User: How does a small helical binder grip a patch made of loops, where arginines and aspartates lie among prolines, aromatic rings and exposed backbone? The target is dTDP-4-dehydrorhamnose 3,5-epimerase from Pseudomonadota.

Target sequence: MEVLQTPLPGLLLLRPRLIGDHRGAFMEAFNPQAFTQATGWTGQWWQDNHSWSHAGVLRGLHAQKEPSPQGKLVRVLQGEIYDVAVDCRHDSPTFGHWHGFRLSAENRLQVWLPPGFAHGFLALSAAEVSFKVSAPPDASATLAIRWNDPRLAIDWPLDGARPILSAADAAAPFWPC

Starting minibinder: MTPFEKEIVKDLKQLAHMIVVLGEFIKNGAASENGQINGADGVIDMAELIENKIKKHIKEDGQ

A model of the two together, with the target as the first chain:
Amino acid sequence: MEVLQTPLPGLLLLRPRLIGDHRGAFMEAFNPQAFTQATGWTGQWWQDNHSWSHAGVLRGLHAQKEPSPQGKLVRVLQGEIYDVAVDCRHDSPTFGHWHGFRLSAENRLQVWLPPGFAHGFLALSAAEVSFKVSAPPDASATLAIRWNDPRLAIDWPLDGARPILSAADAAAPFWPC
Amino acid sequence: MTPFEKEIVKDLKQLAHMIVVLGEFIKNGAASENGQINGADGVIDMAELIENKIKKHIKEDGQ
């Protein structure tokens, strides 16, 4: 498994090894021992989620706060997304900073967001996204941040277009700081 | 202050901070062109929200 560091401490980019032959290819999409060796994560996995998004759909930004913070492992099964993580850890040297990734079925990149990050993505094509979460859903602990917050200035590759949003995401609060 | 005035003061403080931060990003080149456009869209959204609250309040008092 290839592990790539990011400018945000603990936020990691992962790429499983691909084994190919005349029939196609194989990879271990998730191996718990390899994941722990790469990330140091020893927590439990609670749920795997799958989303289907049309091109131009933006989902996020979302986090789950204490007492049940979530780590997330994000990968793309079909298409391509621009995936964004925002550091919401108050004691972090990169608090309020963000980083973006192009993730696709073609590049097989996965992003590990440890607990304390907010997550969102823009579908650059019709996309199928899978993500593992480390804690049960807790509606009382939800954090949402508006996609177009000027204090984040996230470089969503929209070229001036507006994304397709749920009502909840369109009404998300701006970053409070 | 009335509850309405307290709400508008809070909103105006947030808008002012947004303008300062986005202005510094543009001045210093710290945000990409897309980041600047997306952030400016957020400033417009906040300004329109405040404008709509004020318009609604004025109509209610004028009756």

Model: It has to pair charges and satisfy backbone groups while covering the nonpolar surface between them. Nothing here is measured: the structures and all effects on binding are a model's predictions.

The binder has 63 residues, so every higher number belongs to the target. On helix 1, H17, V21 and F25 lie against the target's R151, while M18 meets P150 and F174. Helix 2 supplies hydrogen bonds from N34 and N38, salt bridges from D41 and D45, and nonpolar contacts from V43 and M46. Each step is compared with the baseline, the best design so far.

User: What does N34R do?

Model: Predicted affinity decreases sharply. N34 rests against D155 and W156 and hydrogen-bonds to the backbone of D159. With arginine, the binder has no reliable placement. Despite the nearby acids, the side chain is probably too long to preserve that fit.

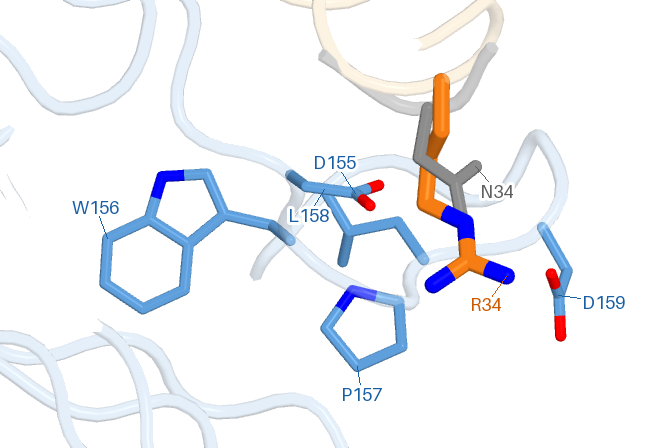
N34R is shown near D155, W156 and D159, with the old side chain gray, the new one orange and target residues blue. Dashes in these pictures mark polar contacts in a single prediction; the description keeps to bonds found in a majority of the models.

User: What about D45L?

Model: Predicted affinity is much lower. D45 forms salt bridges with R146 and R162 and a hydrogen bond with N148. Leucine's side chain can make none of these, and the modelled complex becomes uncertain.

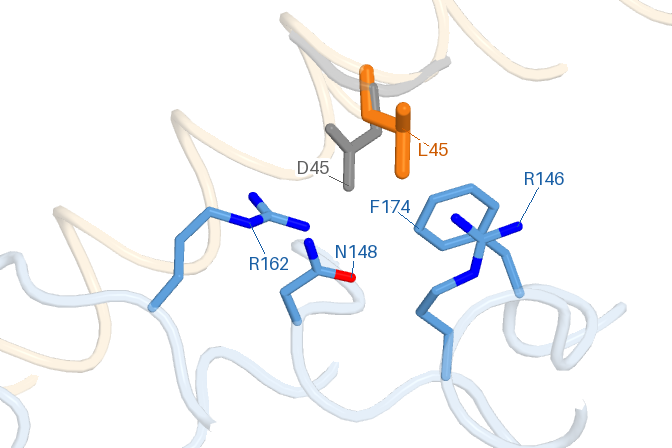
D45L is overlaid on the baseline pose beside the target's R146, N148 and R162.

User: And D45Q?

Model: This too is predicted to be very harmful, leaving the binding arrangement in doubt. Glutamine can hydrogen-bond but, like leucine, is neutral. That suggests the two target arginines need a negative charge here, and polarity alone won't do.

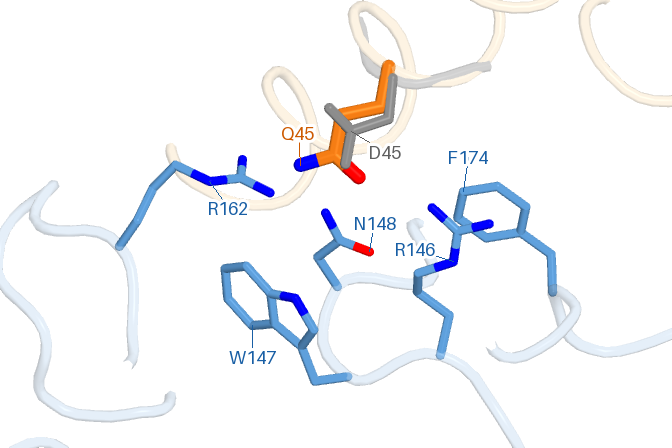
D45Q is superimposed on the baseline pose near the target's R146, N148 and R162.

User: How does L22I fare on helix 1?

Model: Predicted affinity is lower. Leucine only grazes P150, whereas isoleucine packs against it, so the contacts don't explain the loss. One possibility is that isoleucine, which branches close to the backbone, suits the helix less well.

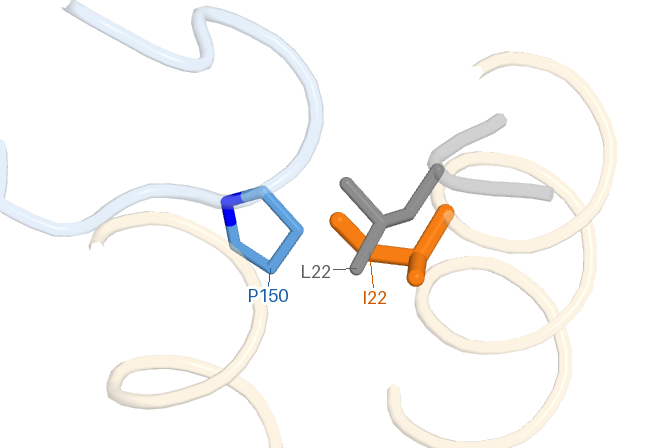
L22I appears beside the target's P150.

User: What happens with G35Y on helix 2?

Model: Predicted affinity decreases greatly. G35 sits just within reach of A153, I154 and D155, and the tyrosine variant cannot be placed with confidence. Having no side chain may be what lets the helix approach this loop.

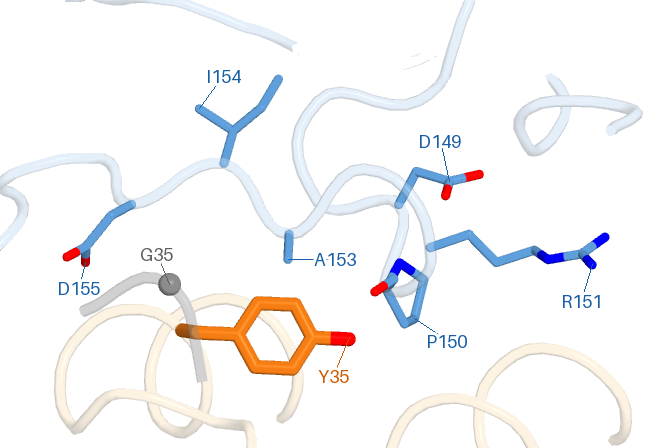
G35Y is shown with the target's A153, I154 and D155.

User: And G39A, one turn along?

Model: It is predicted to be harmless, with no clear gain. Glycine brushes N148 and P150, while alanine settles against P150 and A153. Elsewhere, F25 loses its packing with R151 and N38 its packing with W156, which may cancel the benefit. The baseline keeps glycine.

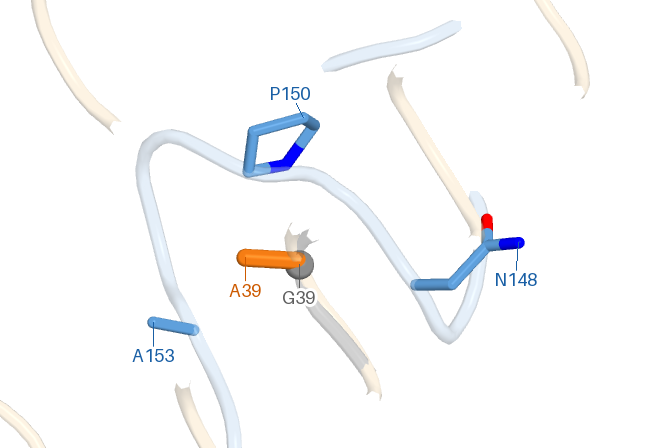
G39A is drawn among the target's N148, P150 and A153.

User: What does D41H do?

Model: Predicted affinity is far lower. On helix 2, D41 lies against W147 and forms a salt bridge with R162. Histidine gives no dependable pose, plausibly because a mostly neutral ring cannot replace that charge pair.

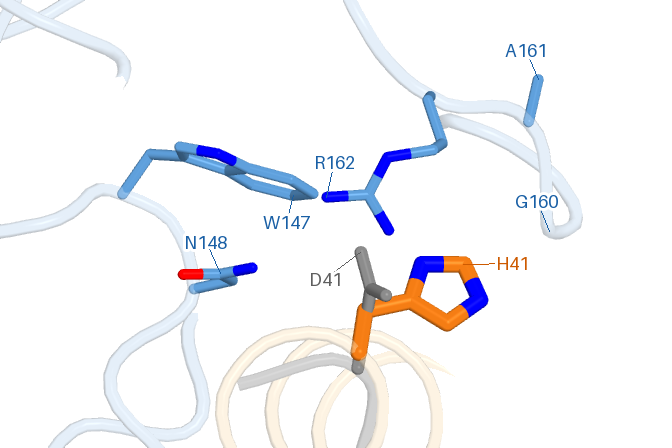
D41H appears with the target's W147 and R162.

User: How about V21Q on helix 1?

Model: Predicted affinity is about the same. Both side chains lean on R151, and the amide adds no modelled hydrogen bond. The position seems to accept a polar residue without profiting from it, and valine stays.

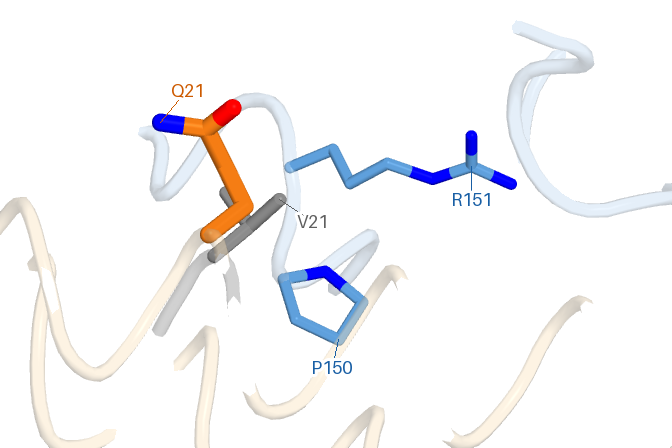
V21Q is shown beside the target's P150 and R151.

User: What comes of G39Y?

Model: The change is predicted to be strongly harmful. Glycine's light contact with N148 and P150 gives way to an unresolved binding mode. Since alanine is tolerated, the gap probably has room for a methyl group but not a ring.

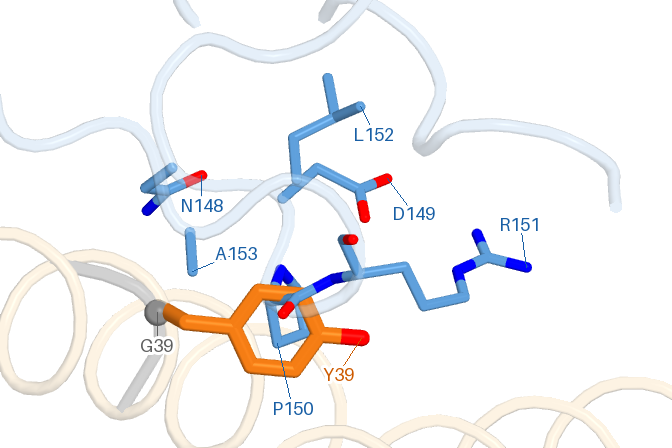
G39Y is laid onto the baseline pose near the target's N148, P150 and A153.

User: And N34W?

Model: Predicted affinity decreases steeply, and no convincing complex emerges. Tryptophan offers more surface, but its bulk probably cannot fit against D155 and W156 while keeping asparagine's bond to the D159 backbone.

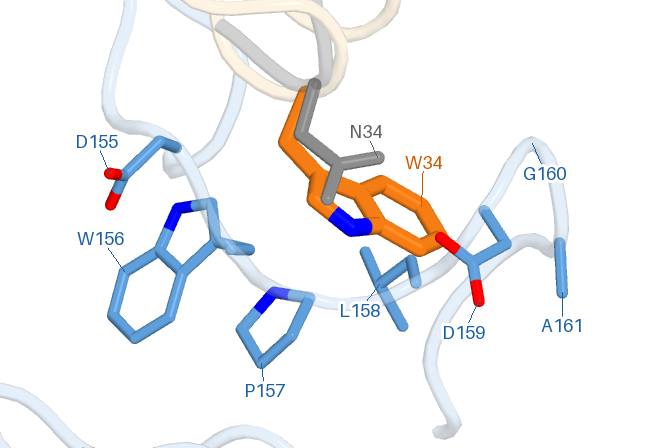
N34W is overlaid on the baseline pose with the target's D155, W156 and D159.

User: What about D41W?

Model: Predicted affinity is much lower, with the binder's position uncertain. Like histidine, tryptophan puts a ring where a small acid meets W147 and R162. The lost salt bridge, the added bulk or both could explain the two results.

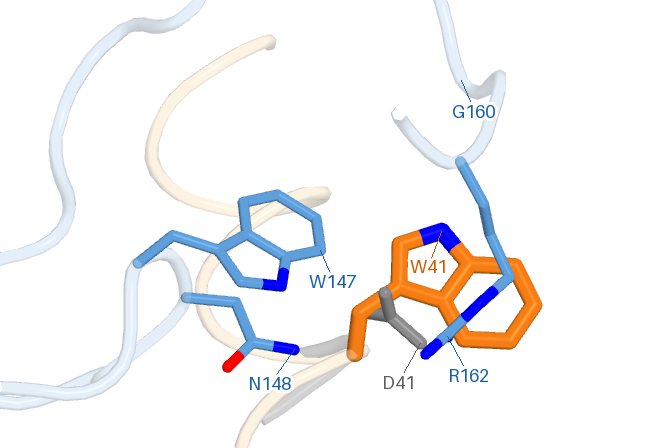
D41W is drawn near the target's W147 and R162.

User: How does N34E compare with the baseline?

Model: It is predicted to be very harmful and yields no trustworthy pose. Glutamate's side chain cannot donate a hydrogen bond, and it brings negative charge toward D155 and D159. With positive, aromatic and negative replacements all faring badly, asparagine's compact amide seems to be what matters.

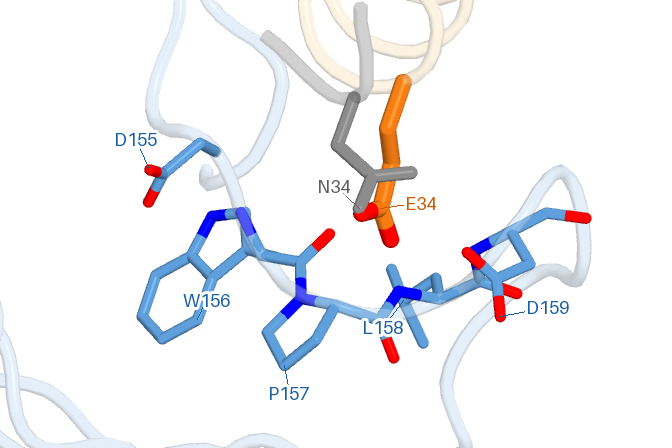
N34E is superimposed on the baseline pose beside the target's D155, W156 and D159.

User: What does H17N do on helix 1?

Model: Predicted affinity increases. Histidine simply rests against R151, whereas asparagine hydrogen-bonds to it. An amide oxygen is a good acceptor for arginine's donor groups, which may account for the gain. H17N enters the baseline.

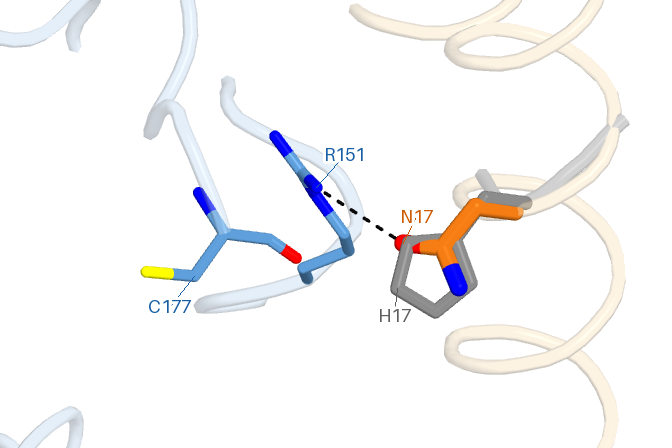
H17N is shown with the target's R151 and C177.

User: And S32K, in the binder's loop?

Model: Predicted affinity is far lower than for the new baseline. Serine makes only glancing contact with D155, and the lysine variant has no reliable placement. The contacts don't explain this, since lysine might be expected to suit a nearby acid.

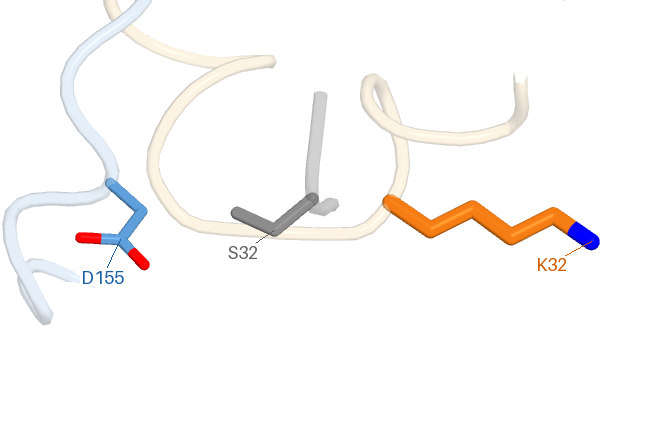
S32K is laid onto the baseline pose near the target's D155.

User: What happens with M18Q?

Model: Predicted affinity decreases sharply. In this baseline, M18 on helix 1 touches P150, R151 and F174, and with glutamine the complex is poorly defined. The two side chains are similar in length, so the likely problem is a polar amide on a largely nonpolar patch.

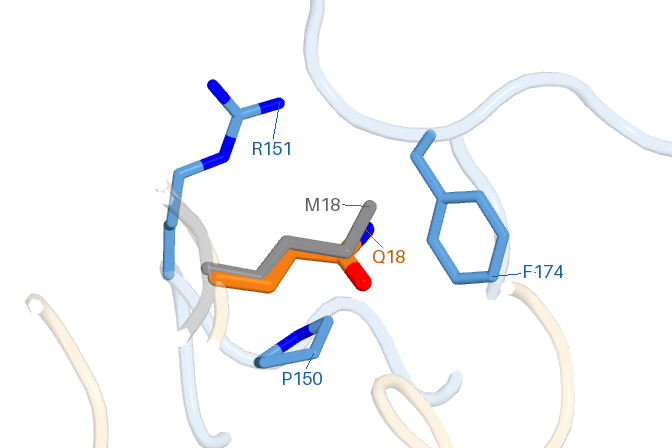
M18Q is overlaid on the baseline pose among the target's P150, R151 and F174.

User: How about I37T on helix 2?

Model: This step is predicted to be highly harmful, leaving the pose in doubt. I37 only skims G160, too little contact to explain the result. The smaller, more polar threonine might weaken the binder's own fold.

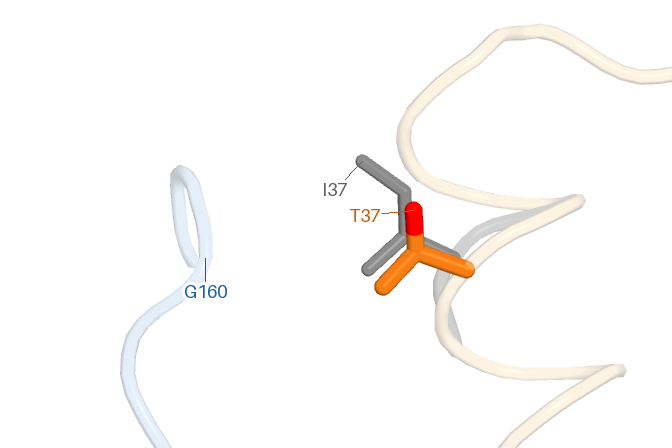
I37T appears beside the target's G160.

User: And M46V?

Model: Predicted affinity is much lower. M46 extends from helix 2 to the ring of F174, and the valine variant finds no dependable arrangement. Valine is also nonpolar, but it may be too short and branched to reach the ring.

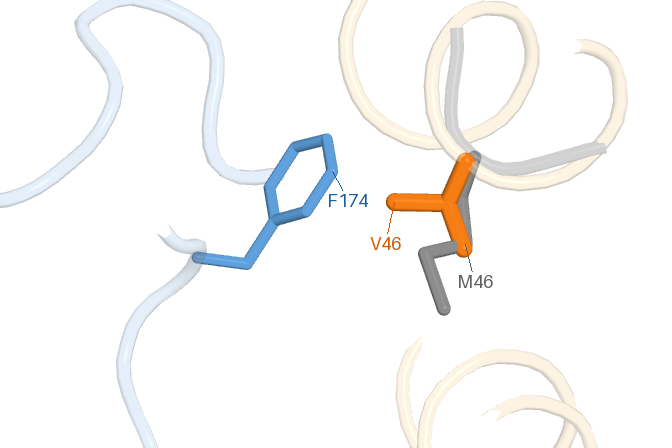
M46V is superimposed on the baseline pose next to the target's F174.

User: What does Q14E do on helix 1?

Model: Predicted affinity is higher. Glutamine lightly touches R151, F174 and W175, while glutamate forms a salt bridge with R151. Their shapes are nearly identical, so the charge is the likely cause. Q14E joins H17N in the baseline.

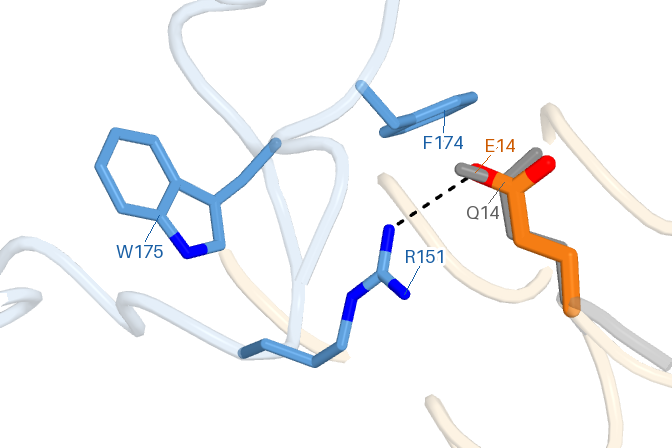
Q14E is drawn with the target's R151, F174 and W175.

User: What about F25K?

Model: It is predicted to be helpful and is carried forward. Phenylalanine packs against R151 and A153, whereas lysine only grazes R151, L152 and A153, so the contacts don't account for the gain. Lysine may simply suit a partly exposed helix position better.

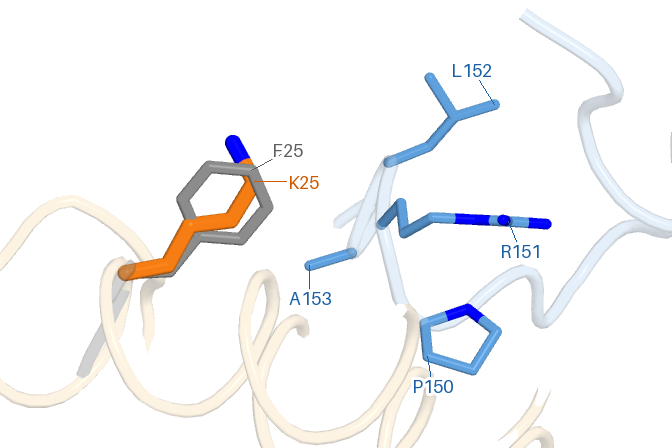
F25K is shown near the target's R151, L152 and A153.

User: Which design comes out best overall?

Model: The one carrying Q14E+H17N+F25K. Its predicted affinity is much higher than that of the starting design, and its interface is modelled with confidence.

Final sequence: MTPFEKEIVKDLKELANMIVVLGEKIKNGAASENGQINGADGVIDMAELIENKIKKHIKEDGQ

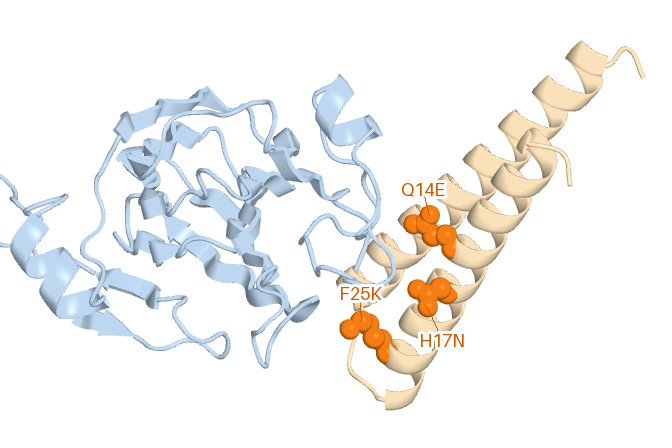
The whole final complex shows the target in pale blue and the binder in pale orange, with the side chains of Q14E+H17N+F25K as orange spheres.

User: So what does this target want from a binder?

Model: On helix 2, the predictions favor short polar side chains matched to the target's loops. N34 hydrogen-bonds to D159, and N38, which no step varies, bonds to the backbone of I154 and W156. D41 pairs with R162, and D45 with both R146 and R162.

On helix 1, they favor polar partners for R151: an acid at position 14 and a small amide at 17. Position 21 accepts valine or glutamine, and 25 does better with lysine than phenylalanine. The target's P150 and F174 are covered by the nonpolar M18, L22, V43 and M46.

The predictions argue against removing either acid at 41 or 45, enlarging N34, putting rings at G35 or G39, making M18 polar, or swapping L22 for isoleucine and M46 for valine. They also favor keeping S32 and I37, which appear to matter even though they hardly touch the target.